Client: The target is a bacterial ferredoxin, with this sequence: MARIIQNYEECIGCGTCAALCPKFWEMVEGEAKARPIGGKKDEETGEYELEVEESEIGCNQEAADACPVQIIQIR

The starting minibinder is: SHYFKKYGVEELPESHQNVVRNVVMEIYYEVLNARYKSKRELMYRVHSSVPARLDRQRRRLGVVLSSDEYFKVKVITNLVVKDIINELQ

Folding the sequences together gives this model.
């Protein structure tokens, strides 16, 4: 299993992750930010986490690389 | 420049290309003259400014963008800017 972690509070809403990886990333209306589809928000940290099979990481690496503020991690 | 070709700017309608080009050029010259404490701070500041710059340039040029067109133009602009900043640093 791989963990996709996003520091949602630091997201600037550039949209590149959602455009490059629409299977796993969506824009949040009203907040001008992105989040991982099906991810869970940790209310204490404000981060979103999503678990995927390692074979299903897919475009998440491209999304993480393209993030201009580097707030997407794949662990 | 090759970043425009890389991200498909040349495939946009000419009016949209002009909006993107003008925003990228504004940012390029600002970054050339910028003083900043870190690359992360520069990226945050520059990319956060893109929506306001796009709105200003589209109005100045009389360009109408649908929601889908605006999103596409915003994404392309951010990708071009990211690569330009990475090259300059």
């Amino acid at each position: 299993m791989a963990r996709i972690i996003q520091n949602y509070e630091e997201c600037i809403g550039c949209g590149t992750c959602a455009a490059l990886c629409p299977k796993f990333w969506e824009m949040v209306e009203g907040e001008a930010k992105a989040r991982p589809i099906g991810g869970k928000k940790d209310e204490e940290t404000g981060e979103y986490e999503l678990e995927v099979e390692e074979s299903e990481i897919g475009c998440n690496q491209e999304a993480a690389d393209a993030c201009p503020v580097q707030i997407i991690q794949i662990r | 420049s090759h970043y425009f070709k890389k991200y498909g700017v040349e495939e946009l309608p000419e009016s949209h290309q002009n909006v993107v080009r003008n925003v990228v050029m504004e940012i390029y010259y600002e970054v050339l003259n910028a003083r900043y404490k870190s690359k992360r701070e520069l990226m945050y500041r520059v990319h956060s400014s893109v929506p306001a710059r796009l709105d200003r340039q589209r109005r100045r040029l009389g360009v109408v963008l649908s929601s889908d067109e605006y999103f596409k133009v915003k994404v392309i602009t951010n990708l071009v800017v990211k690569d330009i900043i990475n090259e300059l640093q």

Consultant: All structures and outcomes here are computed predictions, with no experimental check.

Client: The first mutant is Y44L/N78E. The binder's Tyr44 rests against the target's Ile12 and Val69, while its Asn78 touches Cys14 and hydrogen-bonds to that residue's backbone. What happens?

Consultant: Predicted affinity falls sharply, and the binder has no reliable placement. Leucine may cover too little surface, or glutamate may suit this acidic target poorly, but the pair cannot be separated.

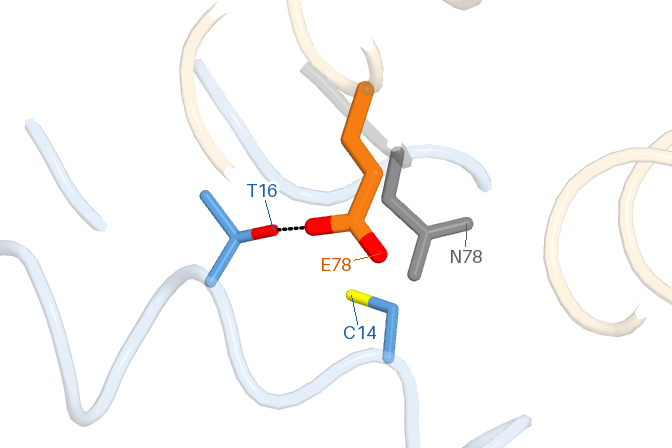
N78E beside the target's Cys14 and Thr16, with the old side chain gray, the new one orange and target residues blue. In every panel, a dashed line is a polar contact in that particular model; a bond that most other predictions lack is treated as absent in the text.

Client: What about R40K/F71Y? Arg40 hydrogen-bonds to the backbone of the target's Val69, and Phe71 lies on its Gly15, Ala19 and Met27.

Consultant: This is expected to hurt, and the binding mode becomes uncertain. Tyrosine's hydroxyl might fit badly on that nonpolar patch, though the lysine could also contribute.

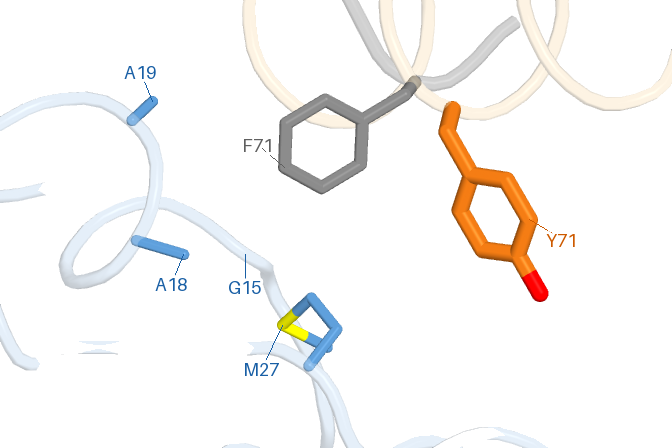
F71Y with the target's Gly15, Ala19 and Met27.

Client: N78D/K82H changes Asn78, on the target's Cys14, and Lys82, which leans on the target's Ala66 and Pro68.

Consultant: It is predicted to be very harmful, with no dependable complex. Adding a negative charge while largely removing a positive one plausibly works against binding an acidic partner.

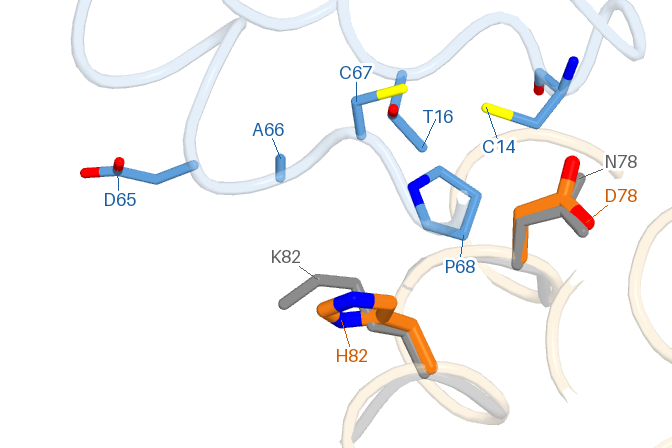
N78D/K82H laid onto the earlier design's pose, near the target's Cys14, Ala66 and Pro68.

Client: Y44K/F71L replaces the rings covering the target's Ile12 and Val69, and its Gly15, Ala19 and Met27. How does it fare?

Consultant: Predicted affinity drops steeply, and the binder's position is unresolved. Two broad hydrophobic contacts are probably weakened at once.

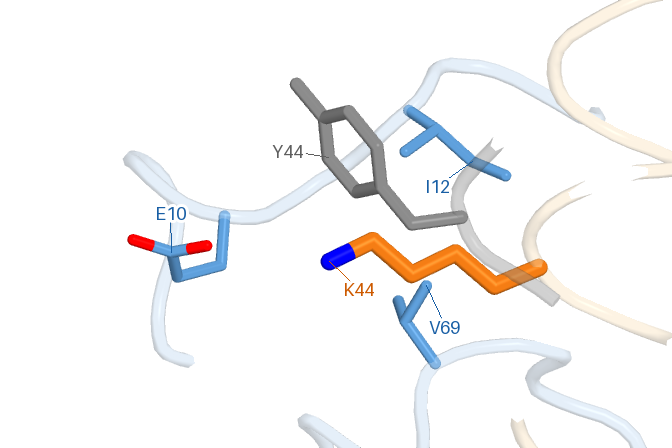
Y44K with the target's Glu10, Ile12 and Val69.

Client: And R40P/K82Q? Arg40 bonds to the target's Val69 backbone, and Lys82 meets its Ala66 and Pro68.

Consultant: That is expected to hurt, and no trustworthy arrangement emerges. Two positive charges go, and proline may disturb the binder's third helix. The starting design remains the current lead.

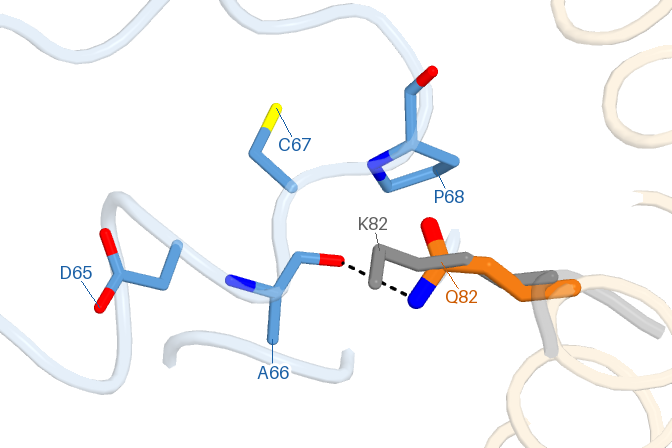
K82Q with the target's Asp65, Ala66, Cys67 and Pro68.

Client: K5I/K72T alters lysines in the binder's first and fourth helices, neither in steady contact with the target.

Consultant: The pair is predicted to be helpful and becomes the current lead. Neither new residue engages the target, so contacts do not explain the gain, and neither mutation can take the credit alone.

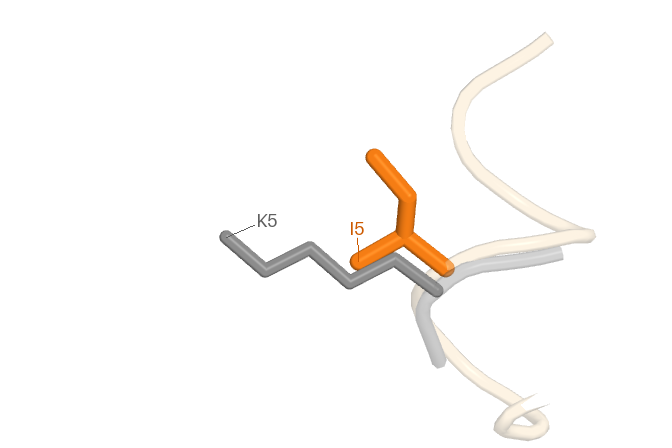
K5I, with no target residue close enough to draw.

Client: On that background, what does S48Y do? Ser48, in the third helix, just grazes the target's Ile12.

Consultant: Predicted affinity falls. Tyrosine still only brushes Ile12, so it seems to add bulk without gaining useful contact.

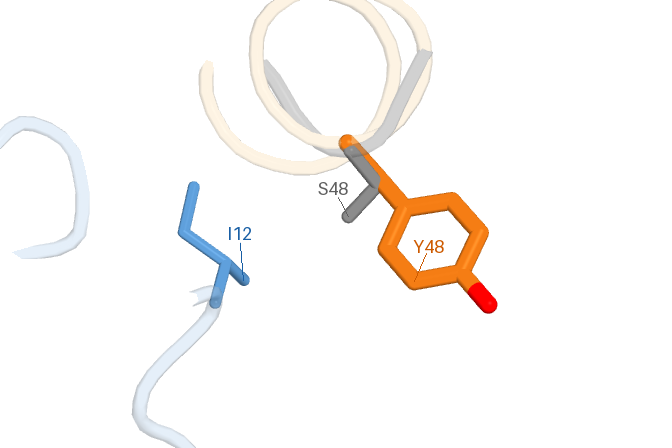
S48Y next to the target's Ile12.

Client: N78H changes the fourth-helix asparagine that touches the target's Cys14 and hydrogen-bonds to its backbone.

Consultant: Predicted affinity rises greatly, and this mutant becomes the current lead, with K5I/K72T retained. His78 sits against Cys14 without the hydrogen bond, so that bond appears dispensable. A compact, polar ring may fit this target loop better than an amide does.

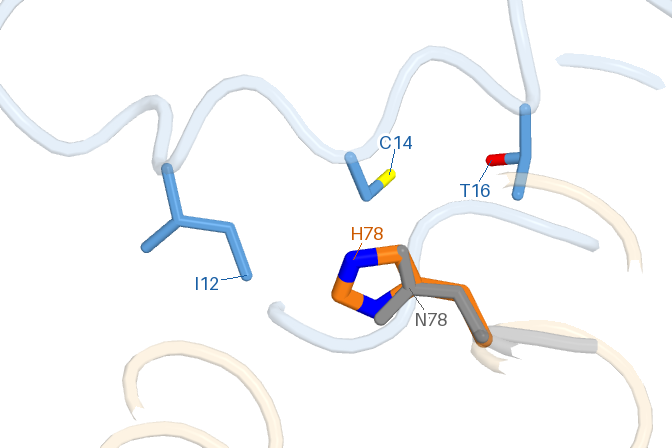
N78H with the target's Ile12, Cys14 and Thr16.

Client: How about S15E? Ser15, in the binder's second helix, has no lasting target contact.

Consultant: It is predicted to be harmless, but brings no gain and is not kept. The glutamate also stays clear of the target, which probably explains why its charge is tolerated.

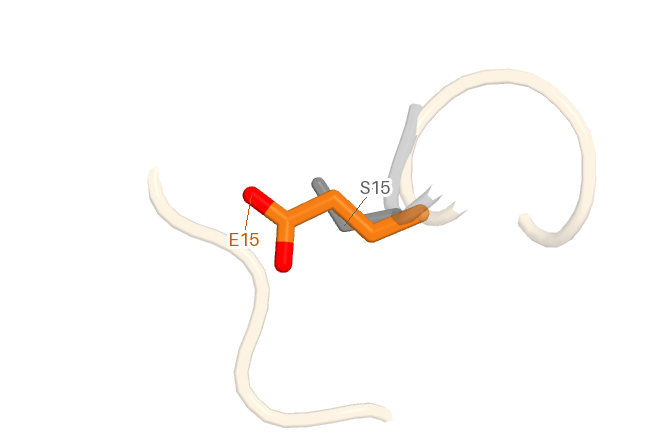
S15E, with no target residue near enough to show.

Client: Now R40K alone. In the current lead, Arg40 forms a salt bridge with the target's Glu10 as well as its bond to the Val69 backbone.

Consultant: Predicted affinity is essentially unchanged, and the lead stays. Yet Lys40 holds no steady contact, and the binder's Tyr44 stops nestling against Glu10. Perhaps a positive charge nearby matters more than those exact interactions.

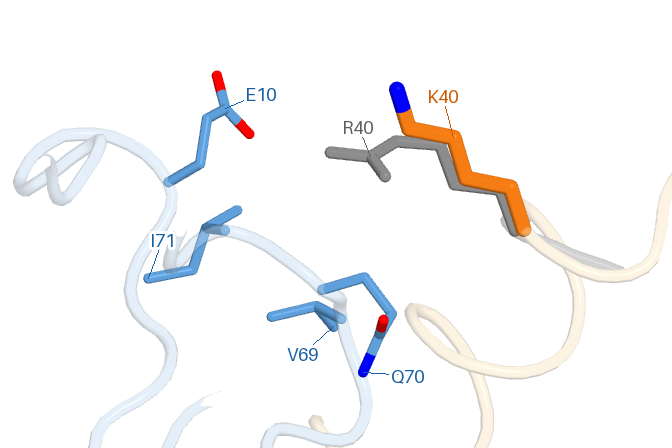
R40K with the target's Glu10 and Val69.

Client: And F71L alone, replacing the ring on the target's Gly15, Ala19 and Met27?

Consultant: It is expected to hurt badly. Leu71 loses steady contact with the target altogether. Glycine and alanine offer a shallow surface that a flat ring can cover and the shorter, branched leucine apparently cannot reach.

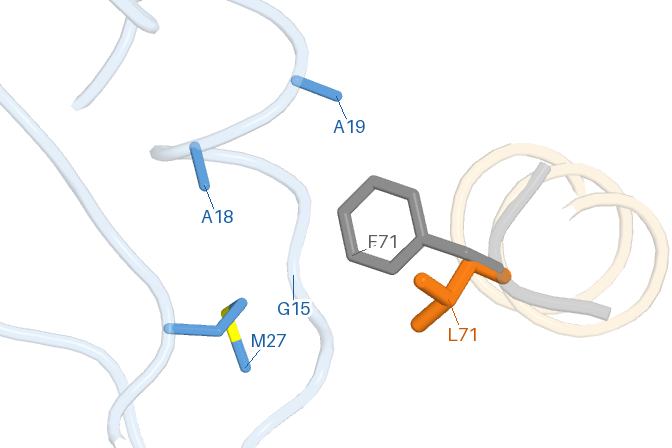
F71L with the target's Gly15, Ala19 and Met27.

Client: Next is H78F/K82V. His78 touches the target's Cys14. Lys82 now hydrogen-bonds to the target's Asp65 backbone and lies along Ala66, Cys67 and Pro68.

Consultant: A large fall in affinity is predicted, with no reliable docking. Valine lacks lysine's reach and amino group, and phenylalanine is larger and less polar than histidine. Either could be responsible.

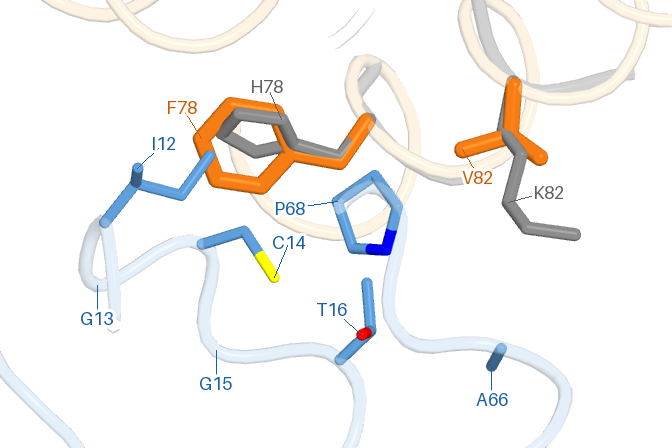
H78F/K82V laid onto the earlier design's pose, near the target's Cys14, Ala66 and Pro68.

Client: What of S67A? Ser67, in the binder's fourth helix, makes no regular target contact.

Consultant: Predicted affinity holds level, so it is not adopted. Alanine does not engage the target either, and the swap is probably too modest to affect the helix.

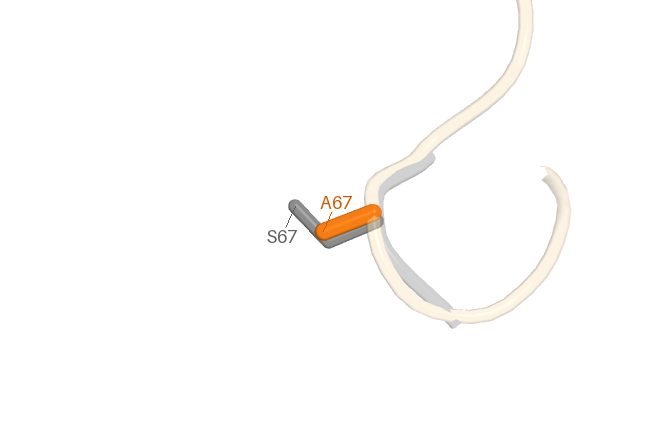
S67A, with no target residue in drawing range.

Client: Y3H/S48T pairs the binder's Tyr3, which has no steady target contact, with Ser48, which skims the target's Ile12.

Consultant: This is expected neither to help nor to hurt, and the lead stands. His3 stays off the target, while Thr48 now rests against Ile12, presumably through its added methyl group. An extra contact need not improve a design.

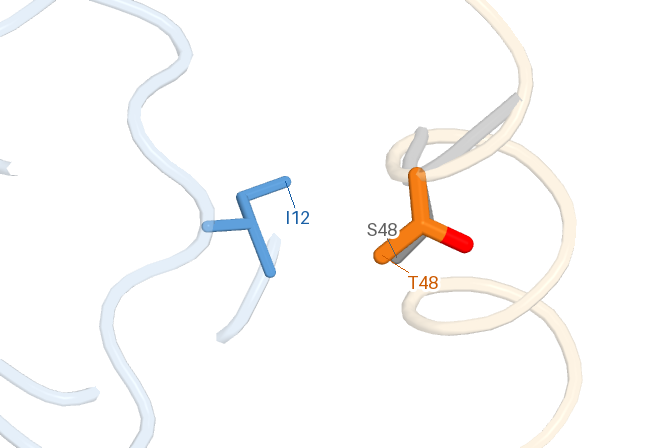
S48T beside the target's Ile12.

Client: S15E/V19I changes two second-helix residues, neither with a persistent target contact.

Consultant: The pair is predicted to be harmless, though no better, and is set aside. Both remain off the interface. The binder's Tyr44 loses a hydrogen bond to the target's Glu10, which suggests that bond contributes little.

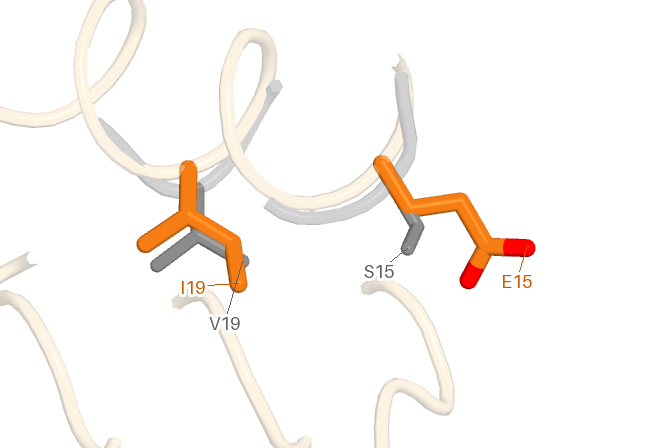
S15E/V19I, with no target residue close enough to draw.

Client: Does R60L matter? Arg60 is in the third helix, without steady target contact.

Consultant: Predicted affinity stays about the same, as does the lead. Leucine makes no steady contact either, so this charge seems too remote to count.

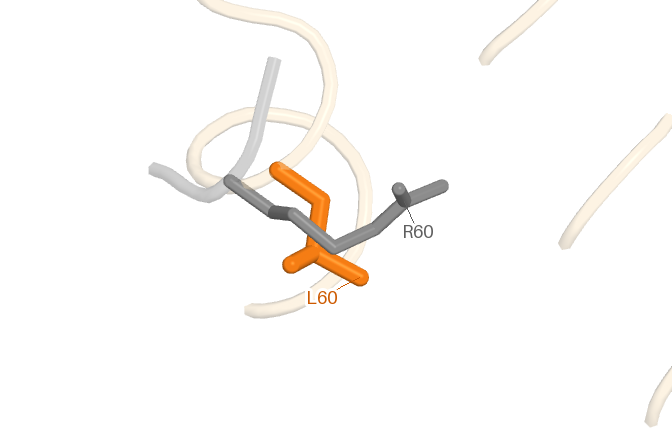
R60L, with no target residue near enough to show.

Client: Consider K74Q/L79F. Lys74 hydrogen-bonds to the backbone of the target's Gly13, and Leu79 sits against its Thr16.

Consultant: Together they are predicted to be very harmful, leaving the binder's placement in doubt. Glutamine is shorter and uncharged, so it may fail to hold Gly13, while phenylalanine may crowd Thr16.

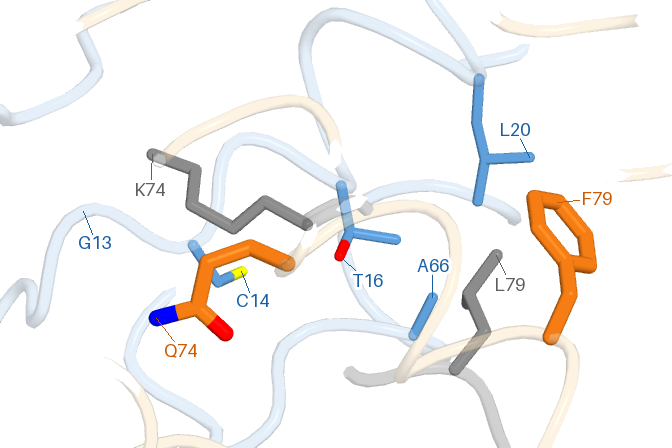
K74Q/L79F with the target's Gly13, Cys14 and Thr16.

Client: And M43Y/K74Q? Met43 lightly brushes the target's Pro68 and Val69, and Lys74 has that Gly13 bond.

Consultant: Predicted affinity plunges, again without a credible complex. K74Q appears in both mutants, which makes it the suspect, but it is never isolated, and a bulky Tyr43 could also interfere.

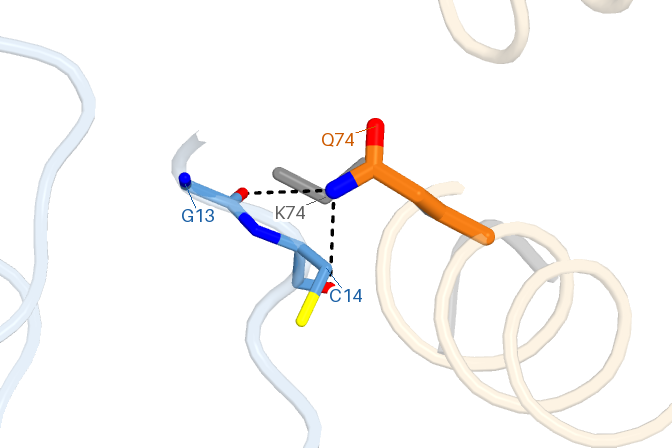
K74Q with the target's Gly13 and Cys14.

Client: What does R40N do to the arginine that pairs with the target's Glu10 and bonds to its Val69 backbone?

Consultant: It is expected to hurt. Asn40 makes no steady target contact. Lysine also loses those contacts yet is tolerated in this background, so the likelier cause is the loss of positive charge or side-chain length.

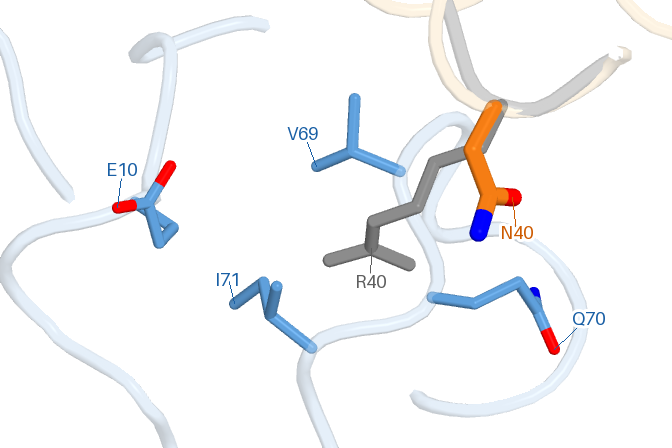
R40N with the target's Glu10 and Val69.

Client: Which design comes out best overall?

Consultant: The one carrying K5I/K72T/N78H, with a confidently modelled interface and much higher predicted affinity than the start. Its sequence is: SHYFIKYGVEELPESHQNVVRNVVMEIYYEVLNARYKSKRELMYRVHSSVPARLDRQRRRLGVVLSSDEYFTVKVITHLVVKDIINELQ

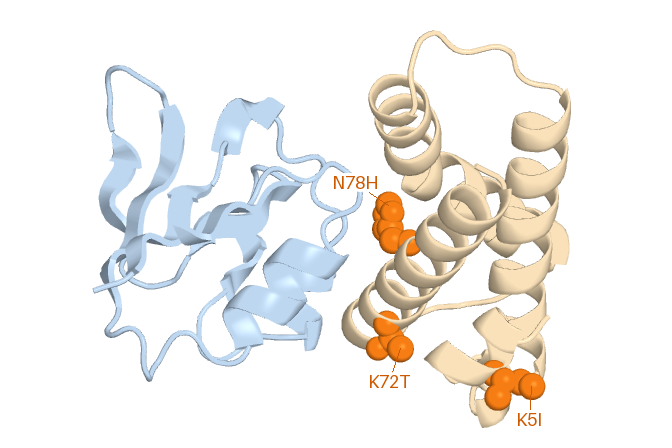
The final complex, with the target pale blue, the binder pale orange and side chains that differ from the start as orange spheres.

Client: So what does this target want from a binder?

Consultant: The predictions favor two helices presenting rings flanked by positive charges. The clearest preferences are binder Phe71 over the target's Gly15, Ala19 and Met27, and His78 against its Cys14. Position 40 favors a long, positive side chain near the target's Glu10.

The binder's Tyr44 and His47 cover the target's Ile12 and reach Val69 and Pro68 respectively, while Val75 and Leu79 supply hydrophobic contact around its Thr16. Lys74 and Lys82 reach the target backbone at Gly13 and Asp65. These are worth keeping, with less certainty: His47 and Val75 are never varied, and the others change only in pairs. Ile5 and Thr72 are favored together, for reasons the contacts do not reveal.

The predictions argue against leucine at binder position 71, asparagine at 40 and tyrosine at 48. On evidence from paired mutations only, they also discourage acidic residues at 78 and giving up Tyr44, Lys74 or Lys82.